Target, glycine--tRNA ligase subunit beta from Pseudomonadota: MSQLLIEIFSEEIPARMQQGGARDLERIASDAFKKAGLTWDSLTTYGGPRRLTLVVEGLPTATPDLNEELKGPKTSAPAQALEGFLRKTGLTQDQLVERDGIYYAQVS

Starting minibinder, 75 residues: SSNRYYDRFRVRIRLTKKQRRILAPVLKEVLGLGSEEERELAESDASEIVFDISRDQIKRPLKAAALAALAEANQ

Computed backbone of the complex, before any changes:
């Protein structure tokens, strides 16, 4: 389960505008998430005297459309090739998968 | 209240490390952030990211709600 929390702090927000601000935050956020193709389990906003708060539950940890594998060096390659690949991807060797004599990295 | 100028807002964002690259462009749109703030959202390892943003950066509806208190307090 993953949670997104955003708090926008301000000086005092008048009581009559707290709910309007919370509704605006809800609309803006839900529209942006829908435009990005993201789903969620719940999206809740709060309006208070010193902050507007957004809490979103159930956002995905990766988009399916952007999930891809990078082909790395062969497992038989010199150590320098593997080191270069790890430096380029920012990963460690134990984060790679080996398949058919080739290292792969998930990028997402 | 005390010594703060009313031209800036503090925004605190908590999200998981795995969500950062997906959410950074979306949060830029929601909050009206610039490219440097978006990059920090996408690349930071911190569990919480804090921006001090100007009222000109934040989206107009959110700005109106946040700033109305300041205008009325100055009456």
């Amino acid at each position: 389960m993953s949670q997104l929390l955003i708090e926008i702090f301000s000086e005092e927000i008048p009581a009559r505008m707290q709910q309007g601000g919370a509704r605006d935050l809800e609309r803006i956020a839900s529209d942006a998430f829908k435009k990005a193709g993201l789903t969620w389990d719940s999206l809740t906003t709060y309006g208070g005297p010193r902050r507007l708060t957004l809490v979103v539950e159930g956002l995905p940890t990766a988009t399916p459309d952007l999930n891809e594998e990078l082909k790395g060096p062969k497992t038989s390659a010199p150590a320098q090739a593997l080191e270069g690949f790890l430096r380029k991807t920012g990963l460690t060797q134990d984060q790679l998968v080996e398949r058919d004599g080739i290292y792969y990295a998930q990028v997402s | 209240s005390s010594n703060r100028y009313y031209d800036r807002f503090r925004v605190r964002i908590r999200l998981t490390k795995k969500q950062r690259r997906i959410l950074a462009p979306v949060l830029k749109e929601v909050l009206g952030l610039g490219s440097e703030e978006e990059r920090e959202l996408a690349e930071s390892d911190a569990s919480e990211i804090v921006f001090d943003i100007s009222r000109d950066q934040i989206k107009r509806p959110l700005k109106a709600a946040a700033l109305a208190a300041l205008a009325e307090a100055n009456q």

The site on the target comprised a strand running through L4, I6, E7, I8 and F9, the loop from S10 to P14, and a largely nonpolar helical surface including M17, L25, I28, A32 and F33. Target L38 and L59 to T63 lay at one end. The binder paired its own strand with the target's and laid its first and third helices alongside. All structures and binding effects described here were computed rather than measured, and may be mistaken. Each variant was built on, and compared with, the best design so far, called the template.

Modelling of L62Y+A65S indicated improved binding. Binder loop residue L62 had rested on target L25, whereas Y62 made no steady contact and S65 only grazed target I28. The binder shifted, losing some packing at its I22 and L23, while its F9 reached target I8, its L15 reached target L4, and its Q19 hydrogen-bonded to the backbone of target L59. The benefit may have come from this reseating. The variant became the template.

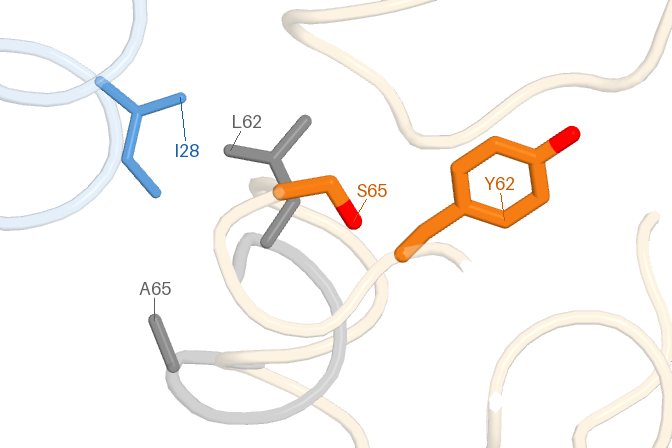
L62Y+A65S near target I28, with old side chains in gray, new ones in orange and target residues in blue. The close-ups each come from a single predicted structure, whose polar contacts are dashed; the text follows the consensus of the predictions, so the two can differ.

The Q19D+E43R+A73K form was predicted to grip the target about as tightly as the template. In a binder loop, the shorter D19 lost the hydrogen bonds to target S2, L59 and P60. On the third helix, K73 kept the contact with target M17 and added a salt bridge to target D24, while position 43 stayed off the interface. Loss and gain may have cancelled, and the template was retained.

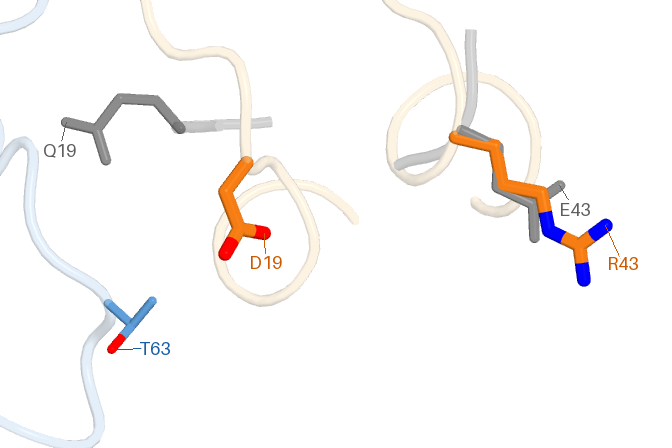
Q19D and E43R, shown with target T63.

The V11R+S65R variant was predicted to be a far weaker binder and was discarded. It had no reliable pose, so its contacts could not be read. Binder strand residue V11 had lain close to target I6 and I8, and S65 close to target I28. A long, charged arginine would plausibly fit poorly beside either nonpolar patch.

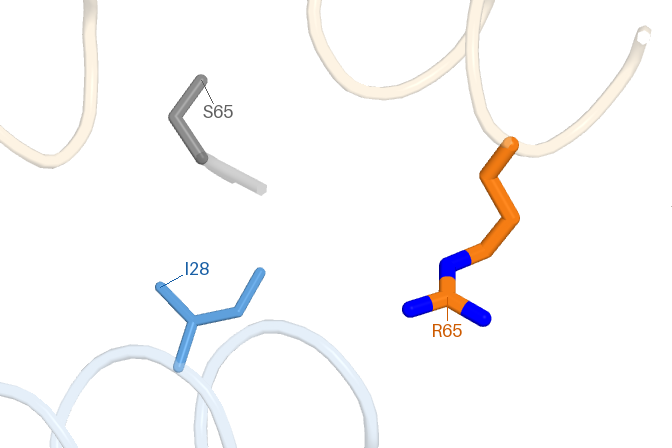
S65R beside target I28, laid onto the template's pose.

For L15V+K18R, computed binding was essentially unaltered. Both changes were conservative and lay in the loop after the binder's strand. Valine still packed against target L4, and arginine, like lysine, only brushed target T61. The template stood.

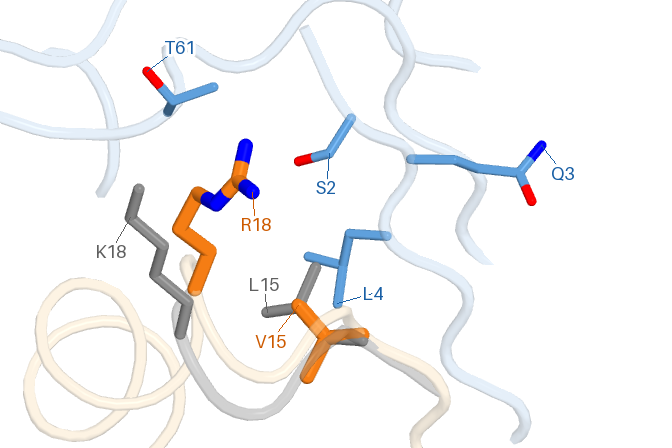
L15V and K18R with target S2, Q3, L4 and T61.

The R12Q+I13K form was expected to hold the target less tightly and was set aside. On the binder's strand, R12 had made backbone hydrogen bonds and a salt bridge with target E7, and I13 had packed on target I6. In the variant the pairing slipped by two residues: Q12 faced target L5, binder R10 took over target E7, and K13 scarcely touched the target. The original charged and nonpolar side chains probably helped set the register, which backbone bonds alone specify poorly.

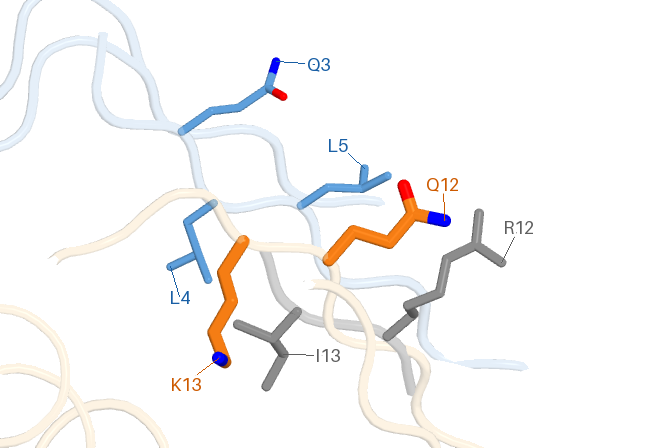
R12Q+I13K with target Q3, L4 and L5.

The Y5R+A64R variant was no different from the template in predicted binding and was not kept. Binder Y5 had packed on target E12 and P14, while R5 only skimmed target E11. Loop position 64 remained marginal to target I28. The aromatic contact near the binder's N terminus thus seemed dispensable.

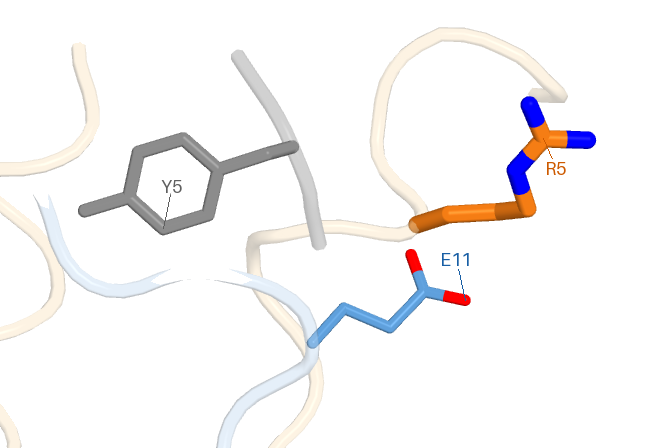
Y5R beside target E11.

Modelling of R8H+V26S+E29A showed little change in binding, and the template remained. On the binder's first helix, S26 kept contact with target F33 but not A32, and A29 gave up the salt bridge to target K35. Loop residue H8, like the arginine, lightly touched target F9. New packing of binder L27 on target F33 may have compensated, and the salt bridge appeared inessential.

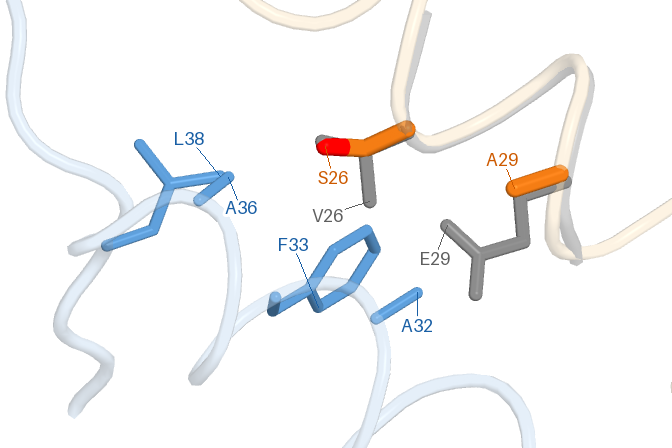
V26S and E29A with target A32, F33, A36 and L38.

The L27Y+E29Q form was predicted to grip far less tightly and was dropped. On the first helix, L27 had packed on target L4, but Y27 only grazed target I6, and binder L31 lost its own contact with that residue. Q29 exchanged the salt bridge for packing on target A32. Since that bridge had just proved expendable, the likelier cause was a bulky, hydroxyl-bearing ring in a space suited to leucine.

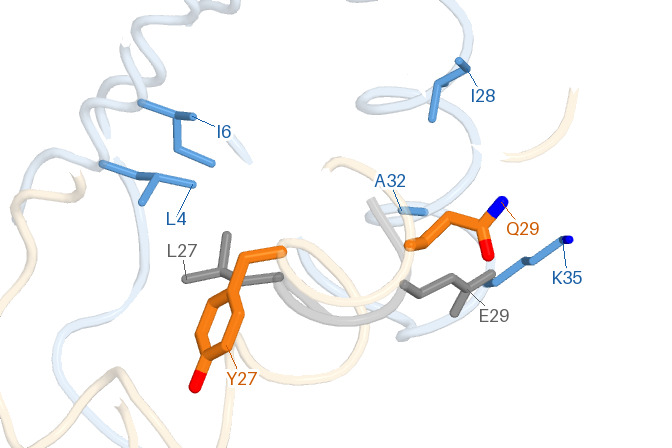
L27Y+E29Q with target L4, I6, I28, A32 and K35.

The Q19H+L23D variant was computed to bind about as well as the template, which was kept. H19 preserved the contacts with target S2 and T61 but lost the backbone hydrogen bonds to target L59 and P60. On the first helix, D23 relinquished target L38. Binder T16 gained hydrogen bonds to the backbone of target Q3, perhaps offsetting these losses by extending the strand pairing.

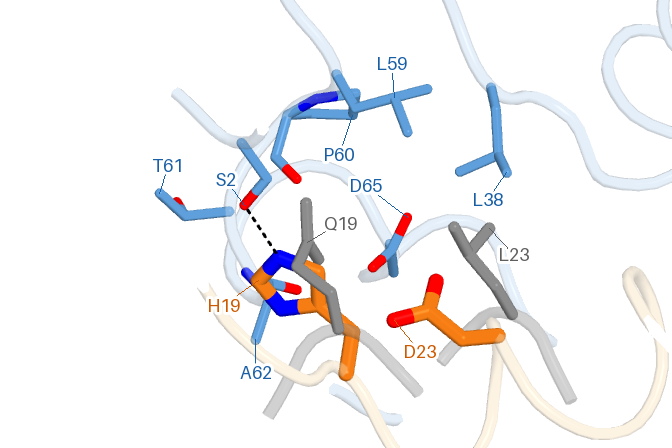
Q19H+L23D with target S2, L38, L59 to A62 and D65.

For R12K+L31F, the calculation gave impaired binding. K12 kept the backbone pairing with target E7 but, despite its positive charge, lost the salt bridge. F31 packed on target I6 and I8 as leucine had. Arginine's longer reach and forked hydrogen-bonding group may have mattered, although crowding by the ring could not be excluded. Neither change was carried forward.

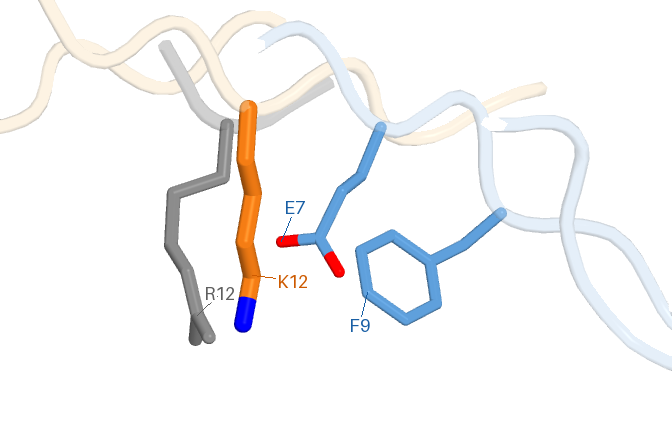
R12K with target E7 and F9.

The R8P+N74Q form was predicted to grip the target more tightly. At the end of the binder's third helix, N74 had made no steady contact. Q74, longer by one methylene, hydrogen-bonded to target S10 and the backbone of target E11. P8 touched the same region only lightly, though it may have stiffened the approach to the binder's strand. The new bonds offered the simpler explanation, and both changes entered the template.

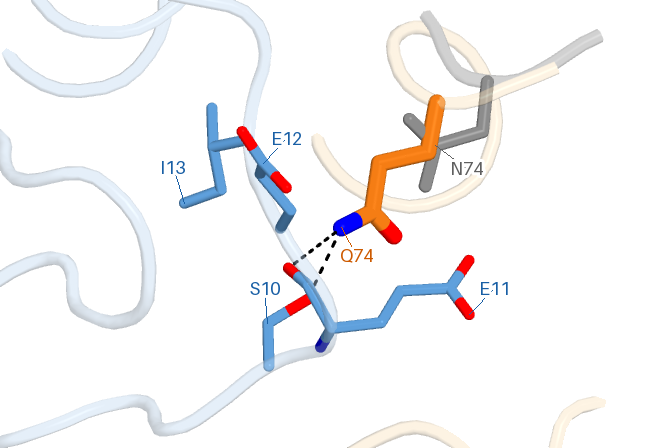
N74Q with target S10, E11, E12 and I13.

The P8H+L67K variant was expected to be a much weaker binder and was rejected. Third-helix residue L67 had packed on target I8, but neither K67 nor H8 made steady contact. The binder shifted, its L31 leaving target I8 and its L70 leaving target L52. Histidine had been tolerated at position 8 earlier, so suspicion fell on placing a charge in this nonpolar cluster, though losing the proline may also have contributed.

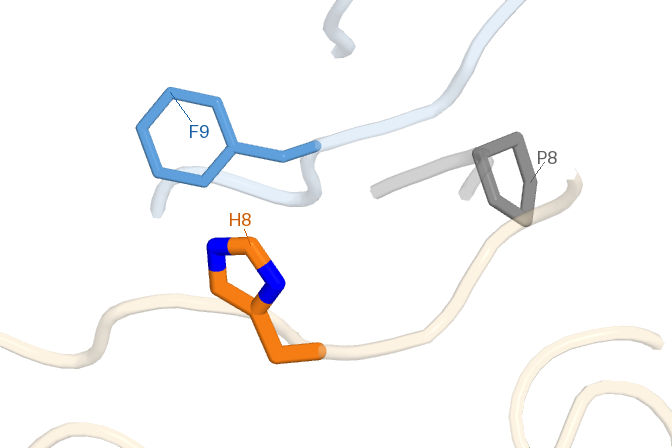
P8H beside target F9.

Modelling of R10F+A66V indicated impaired binding, and the template was unchanged. On the binder's strand, F10 preserved both backbone pairing and packing with target F9. On the third helix, V66 packed on target L25, which alanine had only approached. These contacts did not explain the decline.

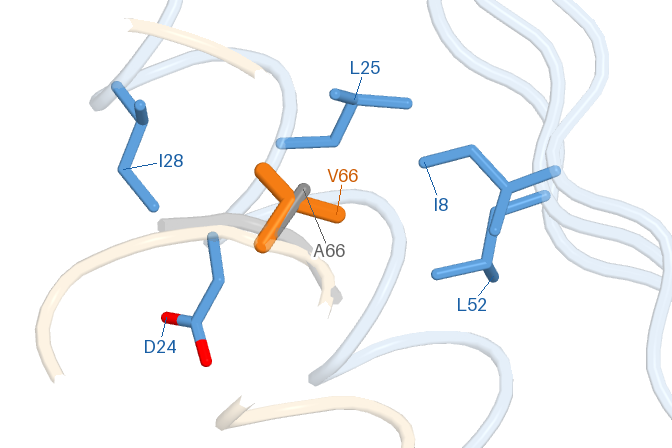
A66V with target I8, D24, L25, I28 and L52.

The F9Y+I22R+V26I form was computed to hold the target more tightly. On the first helix, the larger I26 kept target A32 and F33 and reached A36 and L38 as well. R22 traded packing on target L38, A62 and T63 for a hydrogen bond to the backbone of target A36. Strand residue Y9 rested on target S10 as before. Fuller nonpolar coverage with a polar bond at its rim plausibly accounted for the gain, though the changes were not separated. All three joined the template.

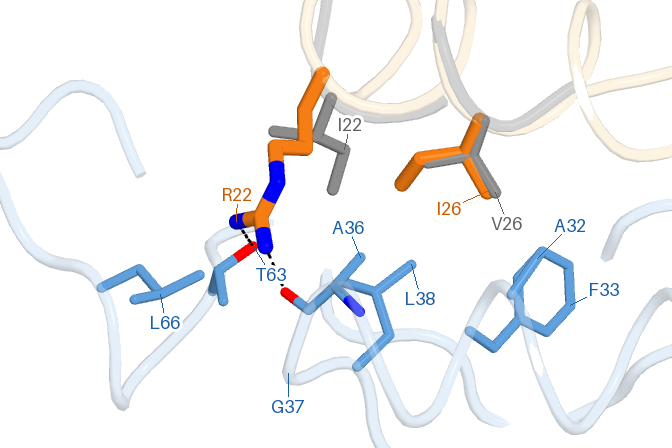
I22R and V26I with target A32, F33, A36, G37, L38, T63 and L66.

The R10A+V30I variant was predicted to be a far weaker binder and was not adopted. A10 still paired with target F9, and first-helix residue I30 added target A32 and F33 to its contacts with I28 and A29. Binder L70 lost target L52, but the contacts hardly explained so large a decline. Both variants lacking R10 had fared worse, hinting at a role for that arginine, though each also enlarged another side chain.

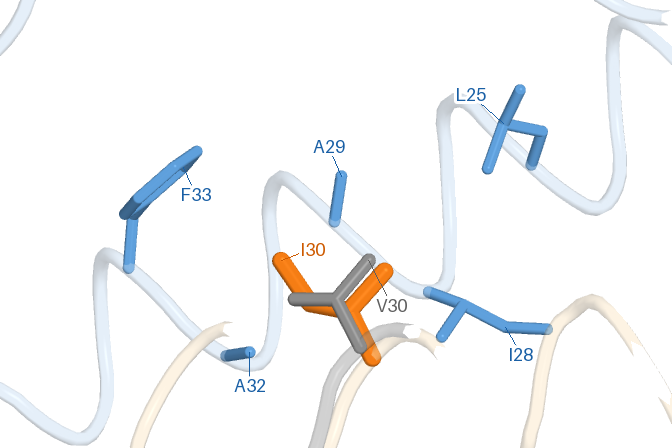
V30I with target L25, I28, A29, A32 and F33.

For Q19E+A66E, modelled binding was severely impaired, and the variant was discarded. No dependable pose emerged. Binder Q19 had hydrogen-bonded to the backbone of target P60, and A66 had sat near target I8, L25 and I28. Because an acid had been tolerated at position 19 earlier, burying a carboxylate at position 66 seemed the likelier liability.

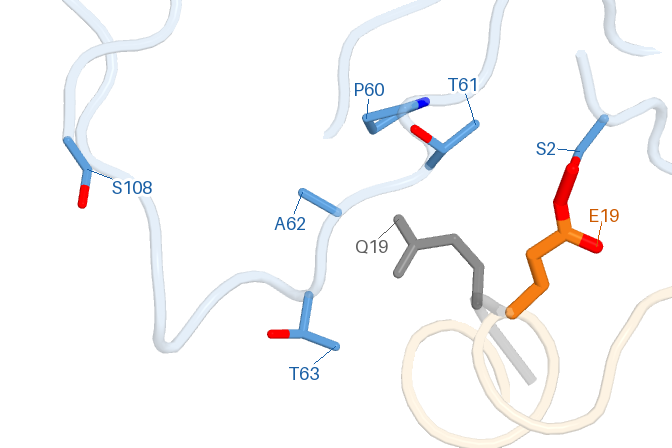
Q19E with target S2, P60 to T63 and S108.

The L23I+S65A+A73L form was predicted to grip much less tightly and was set aside. I23 remained marginal to target L38 and L59, A65 packed on target L25, and L73 met target M17 as alanine had. The binder shifted, however, and its L70 lost target I13 and L52, while its E29 lost target K35. Added local packing apparently failed to repay the displacement, which could not be traced to one change.

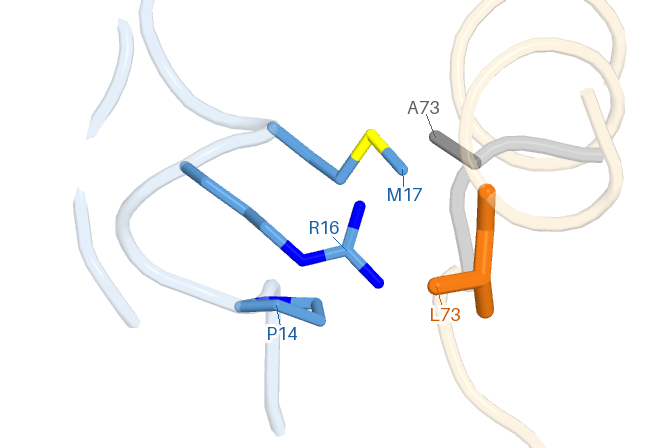
A73L with target P14, R16 and M17.

The R4E+R22A variant was expected to be a far weaker binder, and the template stood. Its pose was too uncertain to interpret. Binder R4 had made no steady contact, whereas alanine at position 22 could supply neither arginine's hydrogen bond to target A36 nor the bulk of the earlier isoleucine. Replacing two positive charges with one negative charge may also have disfavored approach to the target's acidic E7, E11 and E12.

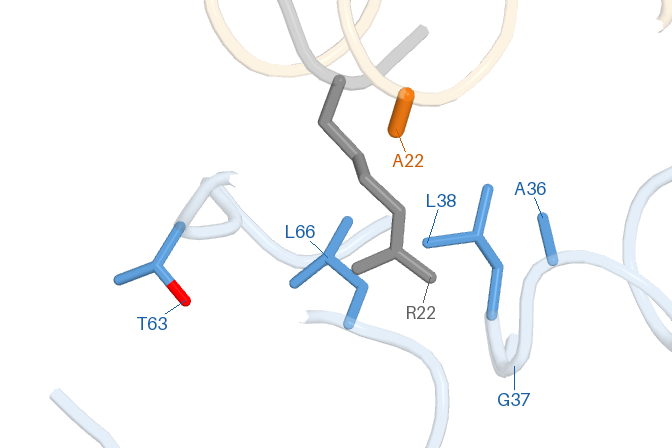
R22A with target A36, G37, L38, T63 and L66.

The best design overall carried R8P+F9Y+I22R+V26I+L62Y+A65S+N74Q. It was predicted to bind far better than the starting design, with a confidently modelled interface.

Final sequence: SSNRYYDPYRVRIRLTKKQRRRLAPILKEVLGLGSEEERELAESDASEIVFDISRDQIKRPYKASALAALAEAQQ

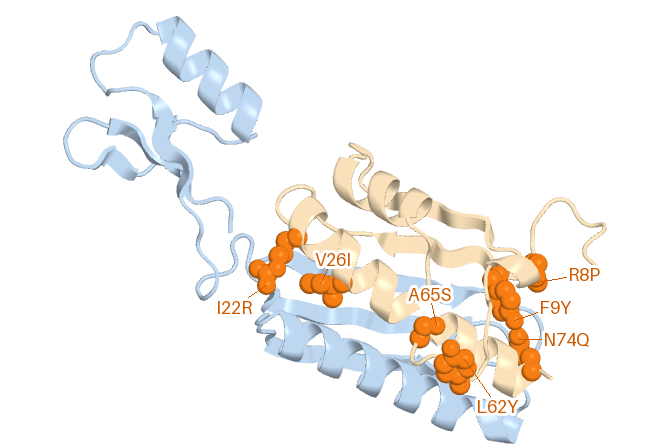
The final complex, with the target in pale blue, the binder in pale orange and side chains that differ from the start as orange spheres.

For this target, the predictions favored a binder strand held in register, with R10, R12 and R14 paired to target F9, E7 and L5. Arginine was preferred at position 12 for its salt bridge, and a nonpolar residue at 13 against target I6. They favored medium-sized aliphatic side chains at binder positions 26, 27, 30 and 31, covering the target's strand and helix, with leucines at 67 and 70 and small residues at 65 and 66. At the rim they favored long hydrogen-bond donors, R22 toward target A36 and Q74 toward target S10 to E12. Binder positions 5, 18, 19, 23, 29 and 64 tolerated at least some substitution. The features to avoid, all inferred from combined changes, were charges at binder positions 11, 13 and 65 to 67, aromatic rings at 27 or 31, loss of the arginines at 10, 12 or 22, and extra bulk at 30 or 66.